# Side-chain replacements in a minibinder against RatA

The target is ribosome association toxin RatA from Gammaproteobacteria.

Target sequence: MRRVIFLSLLISLSAAAAEIRSVEVDSIDGRYTMHSEVWLDADVEAVYSVFLDYDLSVQFSSAIVESRNIEPDESGRRRFYIRNKGCVLKFCASFERYGFVEHDPHRIIRATIDPETSDFHVSNETWAFRREGAGTVVNYAIEFEPKFWVPPVVGPYILKRKLESHGGGAVDRIESLARELQQ

Starting binder: DDDDDDKKTLDKLFRVFLTLLRENGNNPDTFKELSELFKDNPEFVKFLVFFFSFFDDDDDVFDFFLSQ

Predicted structure:
Amino acid sequence: MRRVIFLSLLISLSAAAAEIRSVEVDSIDGRYTMHSEVWLDADVEAVYSVFLDYDLSVQFSSAIVESRNIEPDESGRRRFYIRNKGCVLKFCASFERYGFVEHDPHRIIRATIDPETSDFHVSNETWAFRREGAGTVVNYAIEFEPKFWVPPVVGPYILKRKLESHGGGAVDRIESLARELQQ
Amino acid sequence: DDDDDDKKTLDKLFRVFLTLLRENGNNPDTFKELSELFKDNPEFVKFLVFFFSFFDDDDDVFDFFLSQ
């Protein structure tokens, strides 16, 4: 009886509660912007640590097949690598980013890419963190321009609609990682 | 100019892709036609892989396009 009750409590405590509040996607002349706000049921320090540690990013999505921290550059900036891969009917493609990270502990993470070594002309990301209740609000912004073709008219609309309707998977995994770090 | 022609070509391929899904979504021969389309157009595959990277493993991205 005590073991059954204890197991039930552990399962309940691990349940995801992440909340996607808004997603906006726009494009002008092949350059895309996305803004989102999410709430995660985890401490701001833990949430920040999950986003800063690129060794963890591979756990956010099955589309991320490689992610890691890289030795800082000569100026002391943190660096990262991420590679996405997927297949459609046995035809596979990948795209990668190498970049730099600046951060203000528990408040902001800013990531940009080196276009010489990346599949993007531009990729500028910002995560801003604040406490809200028992959890954390993350305000995410990205500006990107892929080196590969993306439909200009349909792409932003489809991405916005998809993320609004089904955007919970990655945020739930991130919340779970942050809650594990708290323990 | 060459970039503009390439973009127009890829846009036409996207419309052909959507048409194939709508007209033949459950037909096994549609997957053969899609495979030929993908084989000849690696930049189009890269777009689809990028787009699909926003979908979870459990999502049926083809059903998403068919519902449009």
């Amino acid at each position: 009886m005590r073991r059954v009750i204890f197991l039930s409590l552990l399962i309940s405590l691990s349940a995801a509660a992440a909340e996607i509040r808004s997603v906006e996607v726009d494009s002008i002349d092949g350059r895309y912007t996305m803004h989102s706000e999410v709430w995660l049921d985890a401490d701001v320090e833990a949430v920040y640590s999950v986003f800063l540690d690129y060794d963890l990013s591979v756990q956010f999505s099955s589309a991320i097949v490689e992610s890691r921290n890289i030795e800082p550059d000569e100026s002391g900036r943190r660096r990262f690598y991420i590679r996405n891969k997927g297949c459609v009917l046995k035809f596979c493609a990948s795209f990668e980013r190498y970049g730099f990270v600046e951060h203000d502990p528990h408040r902001i993470i800013r990531a940009t890419i080196d276009p010489e070594t990346s599949d993007f002309h531009v990729s500028n990301e910002t995560w801003a963190f604040r406490r809200e209740g028992a959890g954390t609000v993350v305000n995410y912004a990205i500006e990107f321009e892929p080196k590969f073709w993306v439909p200009p008219v349909v792409g932003p609309y489809i991405l916005k609609r998809k993320l609004e309707s089904h955007g919970g998977g990655a945020v739930d995994r991130i919340e779970s990682l942050a809650r594990e770090l708290q323990q | 100019d060459d970039d503009d022609d390439d973009k127009k070509t890829l846009d036409k391929l996207f419309r052909v892709f959507l048409t194939l899904l709508r007209e033949n979504g459950n037909n096994p021969d549609t997957f053969k036609e899609l495979s030929e389309l993908f084989k000849d157009n690696p930049e189009f595959v890269k777009f689809l892989v990028f787009f699909f990277s926003f979908f979870d493993d459990d999502d049926d991205v083809f059903d998403f396009f068919l519902s449009q």

All structures and outcomes here are computed predictions, with no laboratory measurement behind them.

## L34I/D59E

Checked in silico, L34I/D59E looks like a downgrade from the starting binder, which remains the working design. In helix 2, L34 rests against target L89, whereas the β-branched isoleucine only grazes it. Loop residue E59 keeps the aspartate's salt bridge to target K162 and adds a hydrogen bond to H166. Weaker hydrophobic packing may outweigh that extra bond.

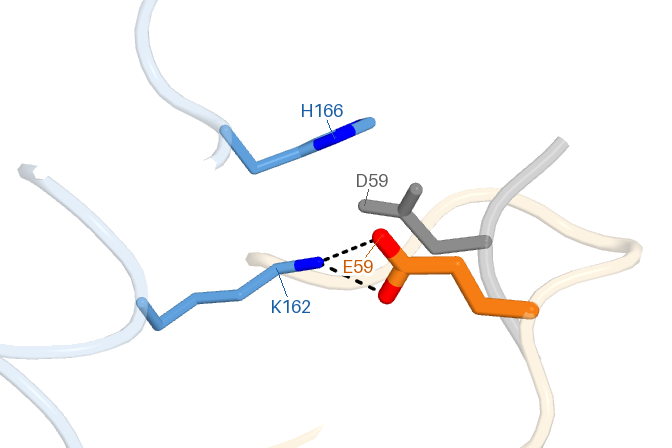
D59E beside target K162 and H166, with the old side chain gray, the new one orange and target residues blue. Each close-up shows one of several predicted models, with close polar atoms joined by dashes; the text counts only contacts that most of the models share.

## K46R/D56E

Introducing K46R/D56E lowers the predicted affinity. K46, in helix 3, lies against target A93, F95 and F148 and pairs with D119, while loop residue D56 pairs with target R173. Both replacements preserve charge, yet the mutant cannot be placed reliably on the target. Side-chain size or shape may therefore matter at one or both sites.

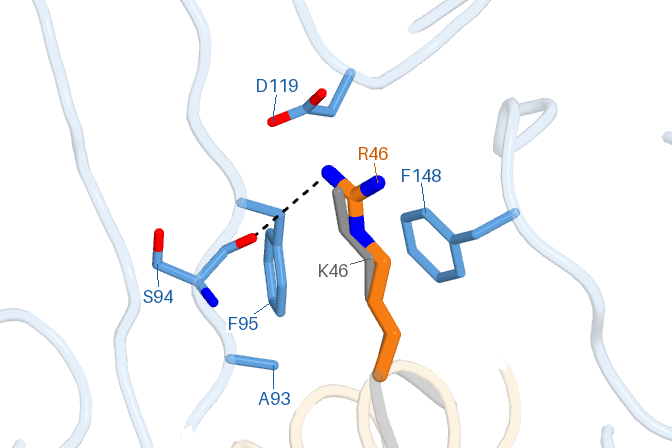
K46R with target A93, S94, F95, D119 and F148.

## L10M/F50I

For L10M/F50I, the computed verdict is a severely impaired binder, with no dependable binding geometry. L10, in helix 1, contacts target W149. F50, in helix 3, sits among target F95, F120, F144, F148 and V150. Isoleucine probably fills this aromatic pocket poorly, although the methionine may also contribute.

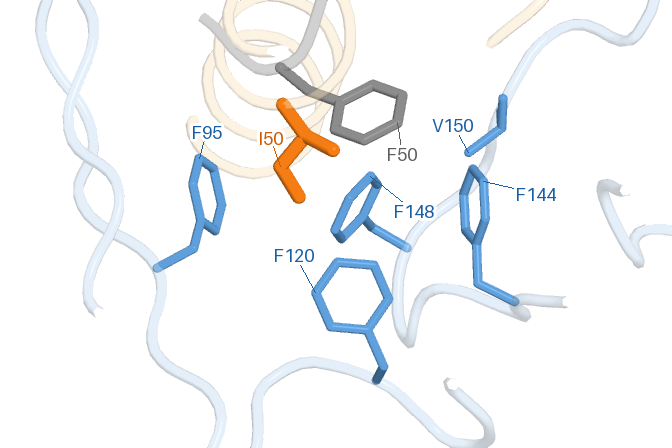
F50I with target F95, F120, F144, F148 and V150.

## F38E/K46E

F38E/K46E brings a large predicted loss in complex formation, leaving the binder's placement uncertain. F38, in helix 2, covers target V88, L89 and F91, a hydrophobic patch ill suited to a carboxylate. Glutamate at 46 would also face target D119 with a like charge. Either mismatch could explain the loss.

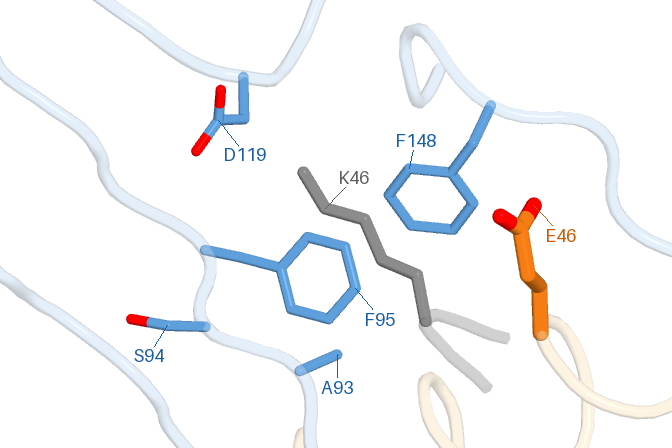
K46E with target A93, S94, F95, D119 and F148.

## K46V/F65K

With K46V/F65K in place, the binder underperforms the working design in prediction. Valine still contacts target A93 and F148 but gives up F95 and the D119 salt bridge. In helix 4, F65 only brushes target I158, and its lysine replacement lies against L89. The lost charge pair is a plausible cause, as is a charge near hydrophobic L89.

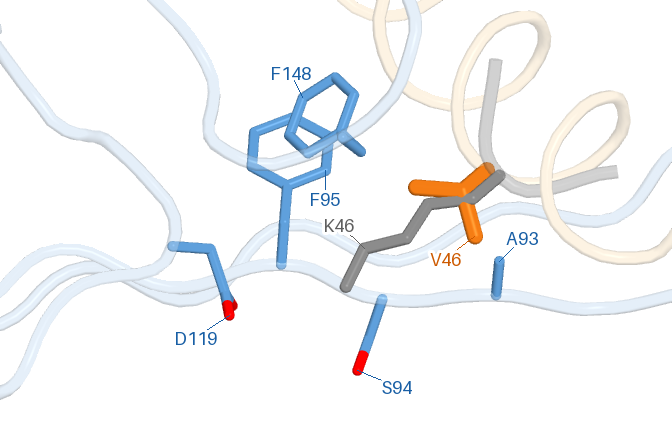
K46V with target A93, S94, F95, D119 and F148.

## E43I/L48I

With E43I/L48I, the binder is expected to bind far less tightly, and no convincing complex emerges. In helix 3, E43 skims target F148 and W149, while L48 contacts V88. These modest contacts do not explain so large a drop. Two new β-branched residues might strain the helix.

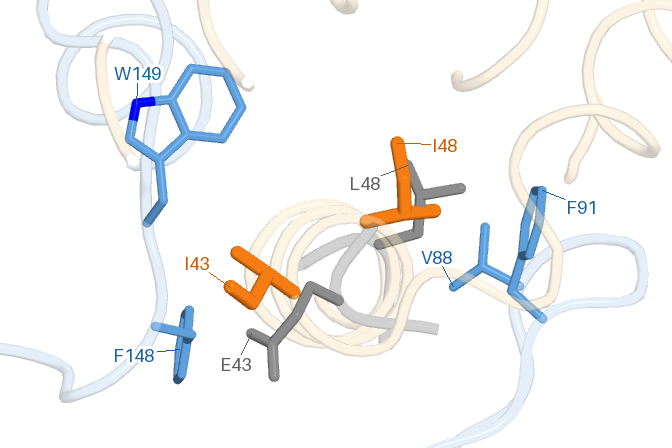
L48I and E43I with target V88, F91, F148 and W149.

## F51L/S53L

Evaluated in silico, F51L/S53L looks like an even trade and is not carried forward. Both positions are in helix 3. Leucine at 51 keeps the phenylalanine's contacts with target I158 and L159, suggesting that a ring is not essential. S53 has only marginal contacts, whereas L53 meets target A63, N84, K85 and F95. Contacts lost elsewhere, including binder F38 with target V88, may offset this packing.

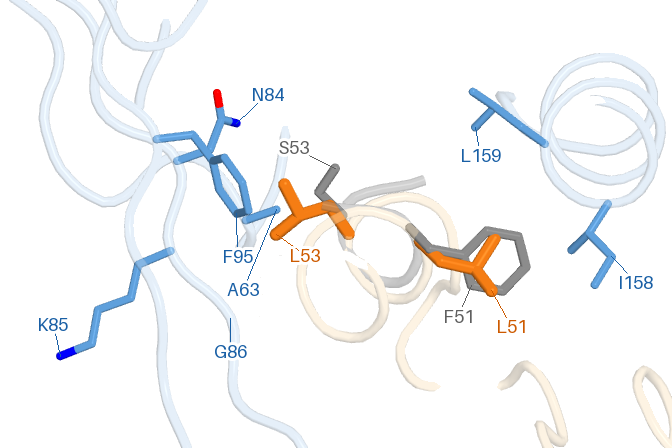
S53L and F51L with target A63, N84, K85, G86, F95, I158 and L159.

## K46Q/F55W

Introducing K46Q/F55W reduces the modelled affinity and leaves the pose unresolved. Neutral glutamine cannot form the lysine's salt bridge to target D119. Tryptophan adds bulk in the loop where F55 lies against target K162. Every mutant at 46 has fared worse, which suggests a preference for lysine, though each carries a second replacement.

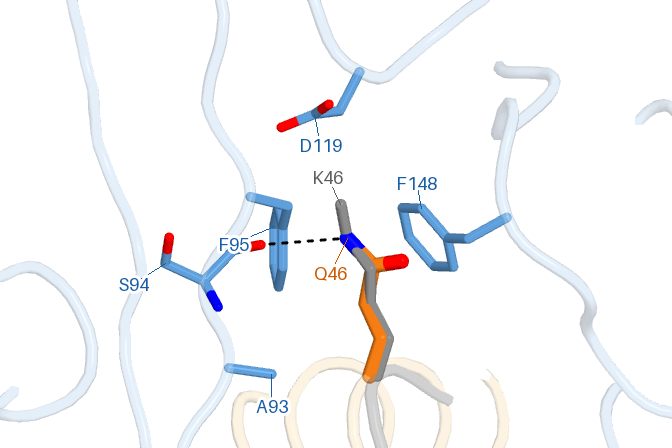
K46Q with target A93, S94, F95, D119 and F148.

## F54E/F62A

The computed verdict on F54E/F62A is a roughly equivalent binder, so the working design stands. In helix 3, F54 contacts target L159. As the pose shifts, E54 instead lies against target A63 and K162 and hydrogen bonds to S61 and, through a backbone interaction, H166. In helix 4, A62 loses the phenylalanine's faint touch on target V88. The polar contacts may compensate for lost hydrophobic packing.

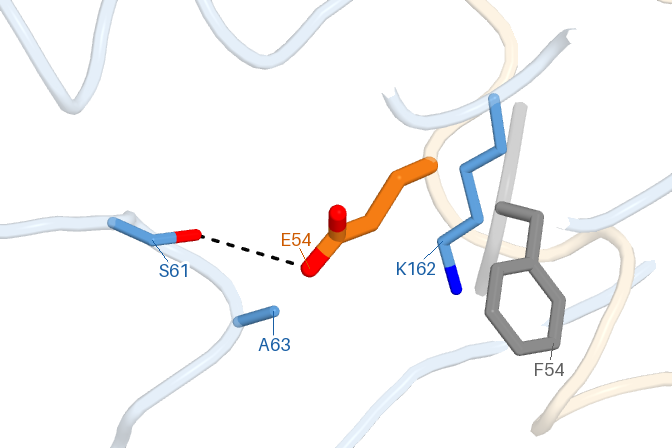
F54E with target S61, A63 and K162, the old binder laid onto the new pose.

## F47Y/D59P

For complex formation, F47Y/D59P is a predicted loss. In helix 3, tyrosine keeps the contacts of F47 with target W149, V150 and P151. Proline at 59 removes the salt bridge to target K162 and restricts the loop backbone. The pose also moves, separating binder F14 from target V154 and binder F38 from V88, so the cost may extend beyond the missing charge pair.

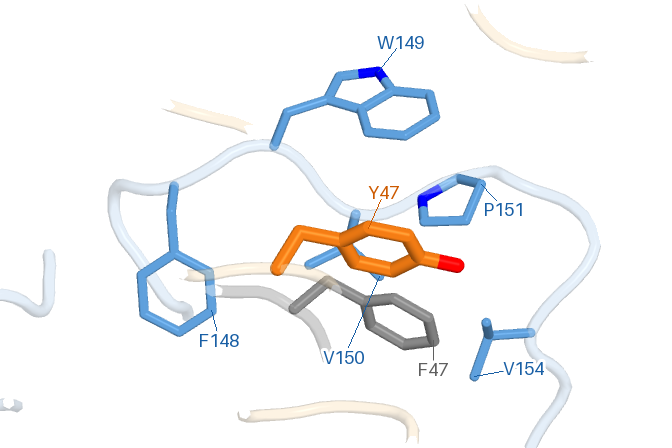
F47Y with target F148, W149, V150, P151 and V154.

## D11E/V49S

Carrying D11E/V49S, the binder is predicted to fall short of the working design. In helix 1, the longer E11 settles against target W149, which D11 hardly reaches. In helix 3, S49 keeps the valine's contacts with target G86 and A93, adds F95 and hydrogen bonds to the G86 backbone. The added contacts do not account for the decline, but burying a hydroxyl in place of valine may be costly.

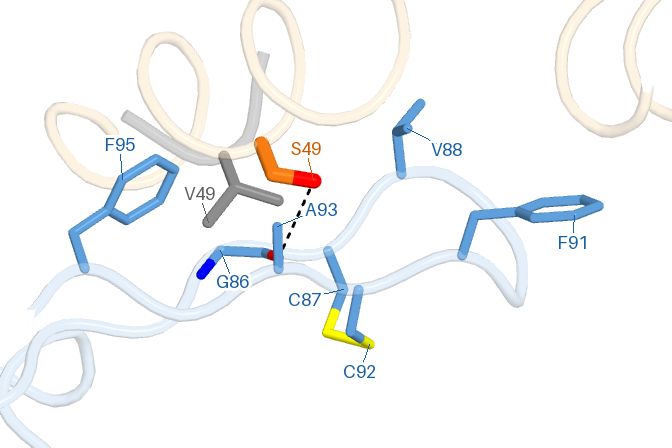
V49S with target G86, C87, V88, F91, C92, A93 and F95.

## F14I/L34I

With F14I/L34I, binding is expected to be much weaker, and the binder finds no reliable position. F14, in helix 1, covers target P151 and V154, and L34 contacts target L89. Isoleucine lacks the ring's broad face and branches closer to the backbone than leucine, so both contacts may suffer. L34I now appears in two weaker mutants, although never alone.

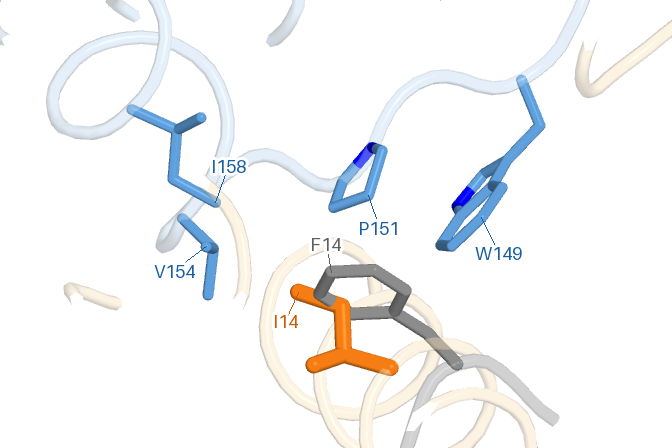
F14I with target W149, P151, V154 and I158, the mutant laid onto the earlier design's pose.

## F38L/F64W

Checked in silico, F38L/F64W looks like an upgrade and becomes the working design. Leucine retains the contacts of F38 with target V88, L89 and F91 and, unlike the earlier glutamate, stays hydrophobic. In helix 4, W64 keeps the phenylalanine's contacts with target I158 and K162 and extends to R161. The larger indole suits the long aliphatic stems of these basic residues, but the gain belongs to the pair.

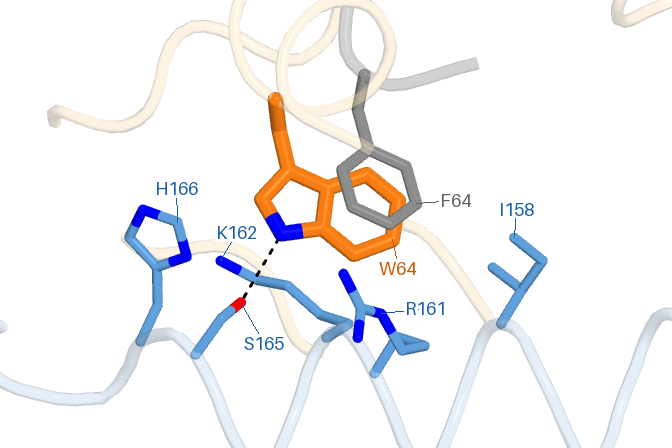
F64W with target I158, R161, K162, S165 and H166.

## S35I/F47M

Introducing S35I/F47M lowers the predicted affinity relative to the new working design. In helix 2, isoleucine packs against target F91, which S35 now only grazes. Methionine at 47 keeps target P151 but trades V150 for W149. The pose shifts, and binder D57 loses its hydrogen bond to target S62. Both mutants at 47 move the binder, hinting that phenylalanine helps to seat it.

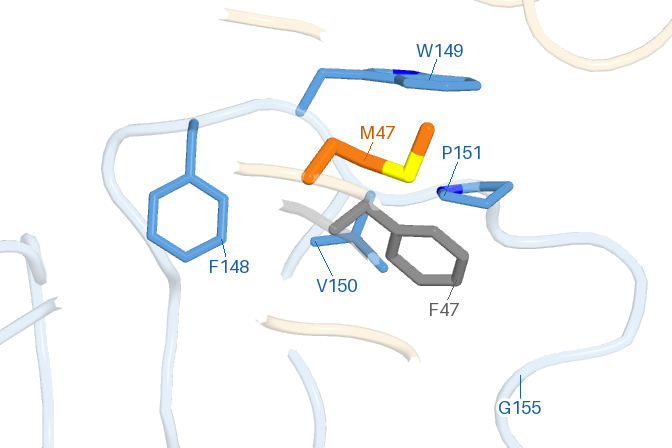
F47M with target F148, W149, V150, P151 and G155.

## D11E/F52K

For D11E/F52K, the computed verdict is a greatly improved binder, and both replacements are kept. In the working design, D11 hydrogen bonds to the backbone of target V154, whereas E11 only skirts W149 and P152. In helix 3, K52 exchanges the phenylalanine's packing on target V88 for a hydrogen bond to the C87 backbone, a natural partner for an amino group. Binder V49 also gains C87. Lysine seems the likelier contributor, since D11E also appears in a weaker mutant, but neither replacement is tested alone.

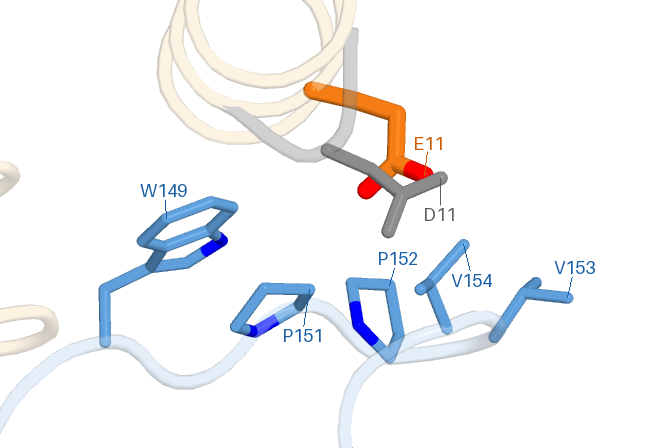
D11E with target W149, P151, P152, V153 and V154.

## Final design

The best design overall carries D11E/F38L/F52K/F64W. It is predicted to bind far better than the starting binder, and its interface is modelled with confidence.

Final binder: DDDDDDKKTLEKLFRVFLTLLRENGNNPDTFKELSELLKDNPEFVKFLVFFKSFFDDDDDVFDWFLSQ

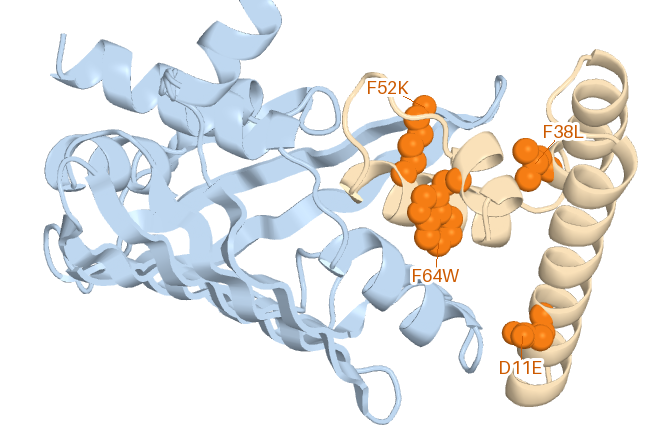
The final complex, with the target pale blue, the binder pale orange and side chains that differ from the start as orange spheres.

## What RatA wants from a binder

The predictions favor a hydrophobic interface centered on binder helix 3, though paired replacements make each single-site preference an inference. Binder F50 fills the pocket around target F95, F120, F144 and F148, while F14 and F47 cover the stretch around target P151. Binder L38, V45 and L48 meet target F91 or V88, and V49 lies against G86 and A93. Position 51 appears to accept leucine or phenylalanine, and tryptophan suits 64, beside target I158 and K162.

Among polar residues, the predictions favor binder K46 opposite target D119, K52 at the C87 backbone, and an acidic loop with D57 and D59 facing target R173 and K162. They disfavor replacing K46 or F47, and placing isoleucine at 14, 34 or 50. Mutants with glutamate at 38, serine at 49, proline at 59, or isoleucines at 43 and 48 also fare worse. Preserving charge or adding a contact does not by itself secure a predicted gain.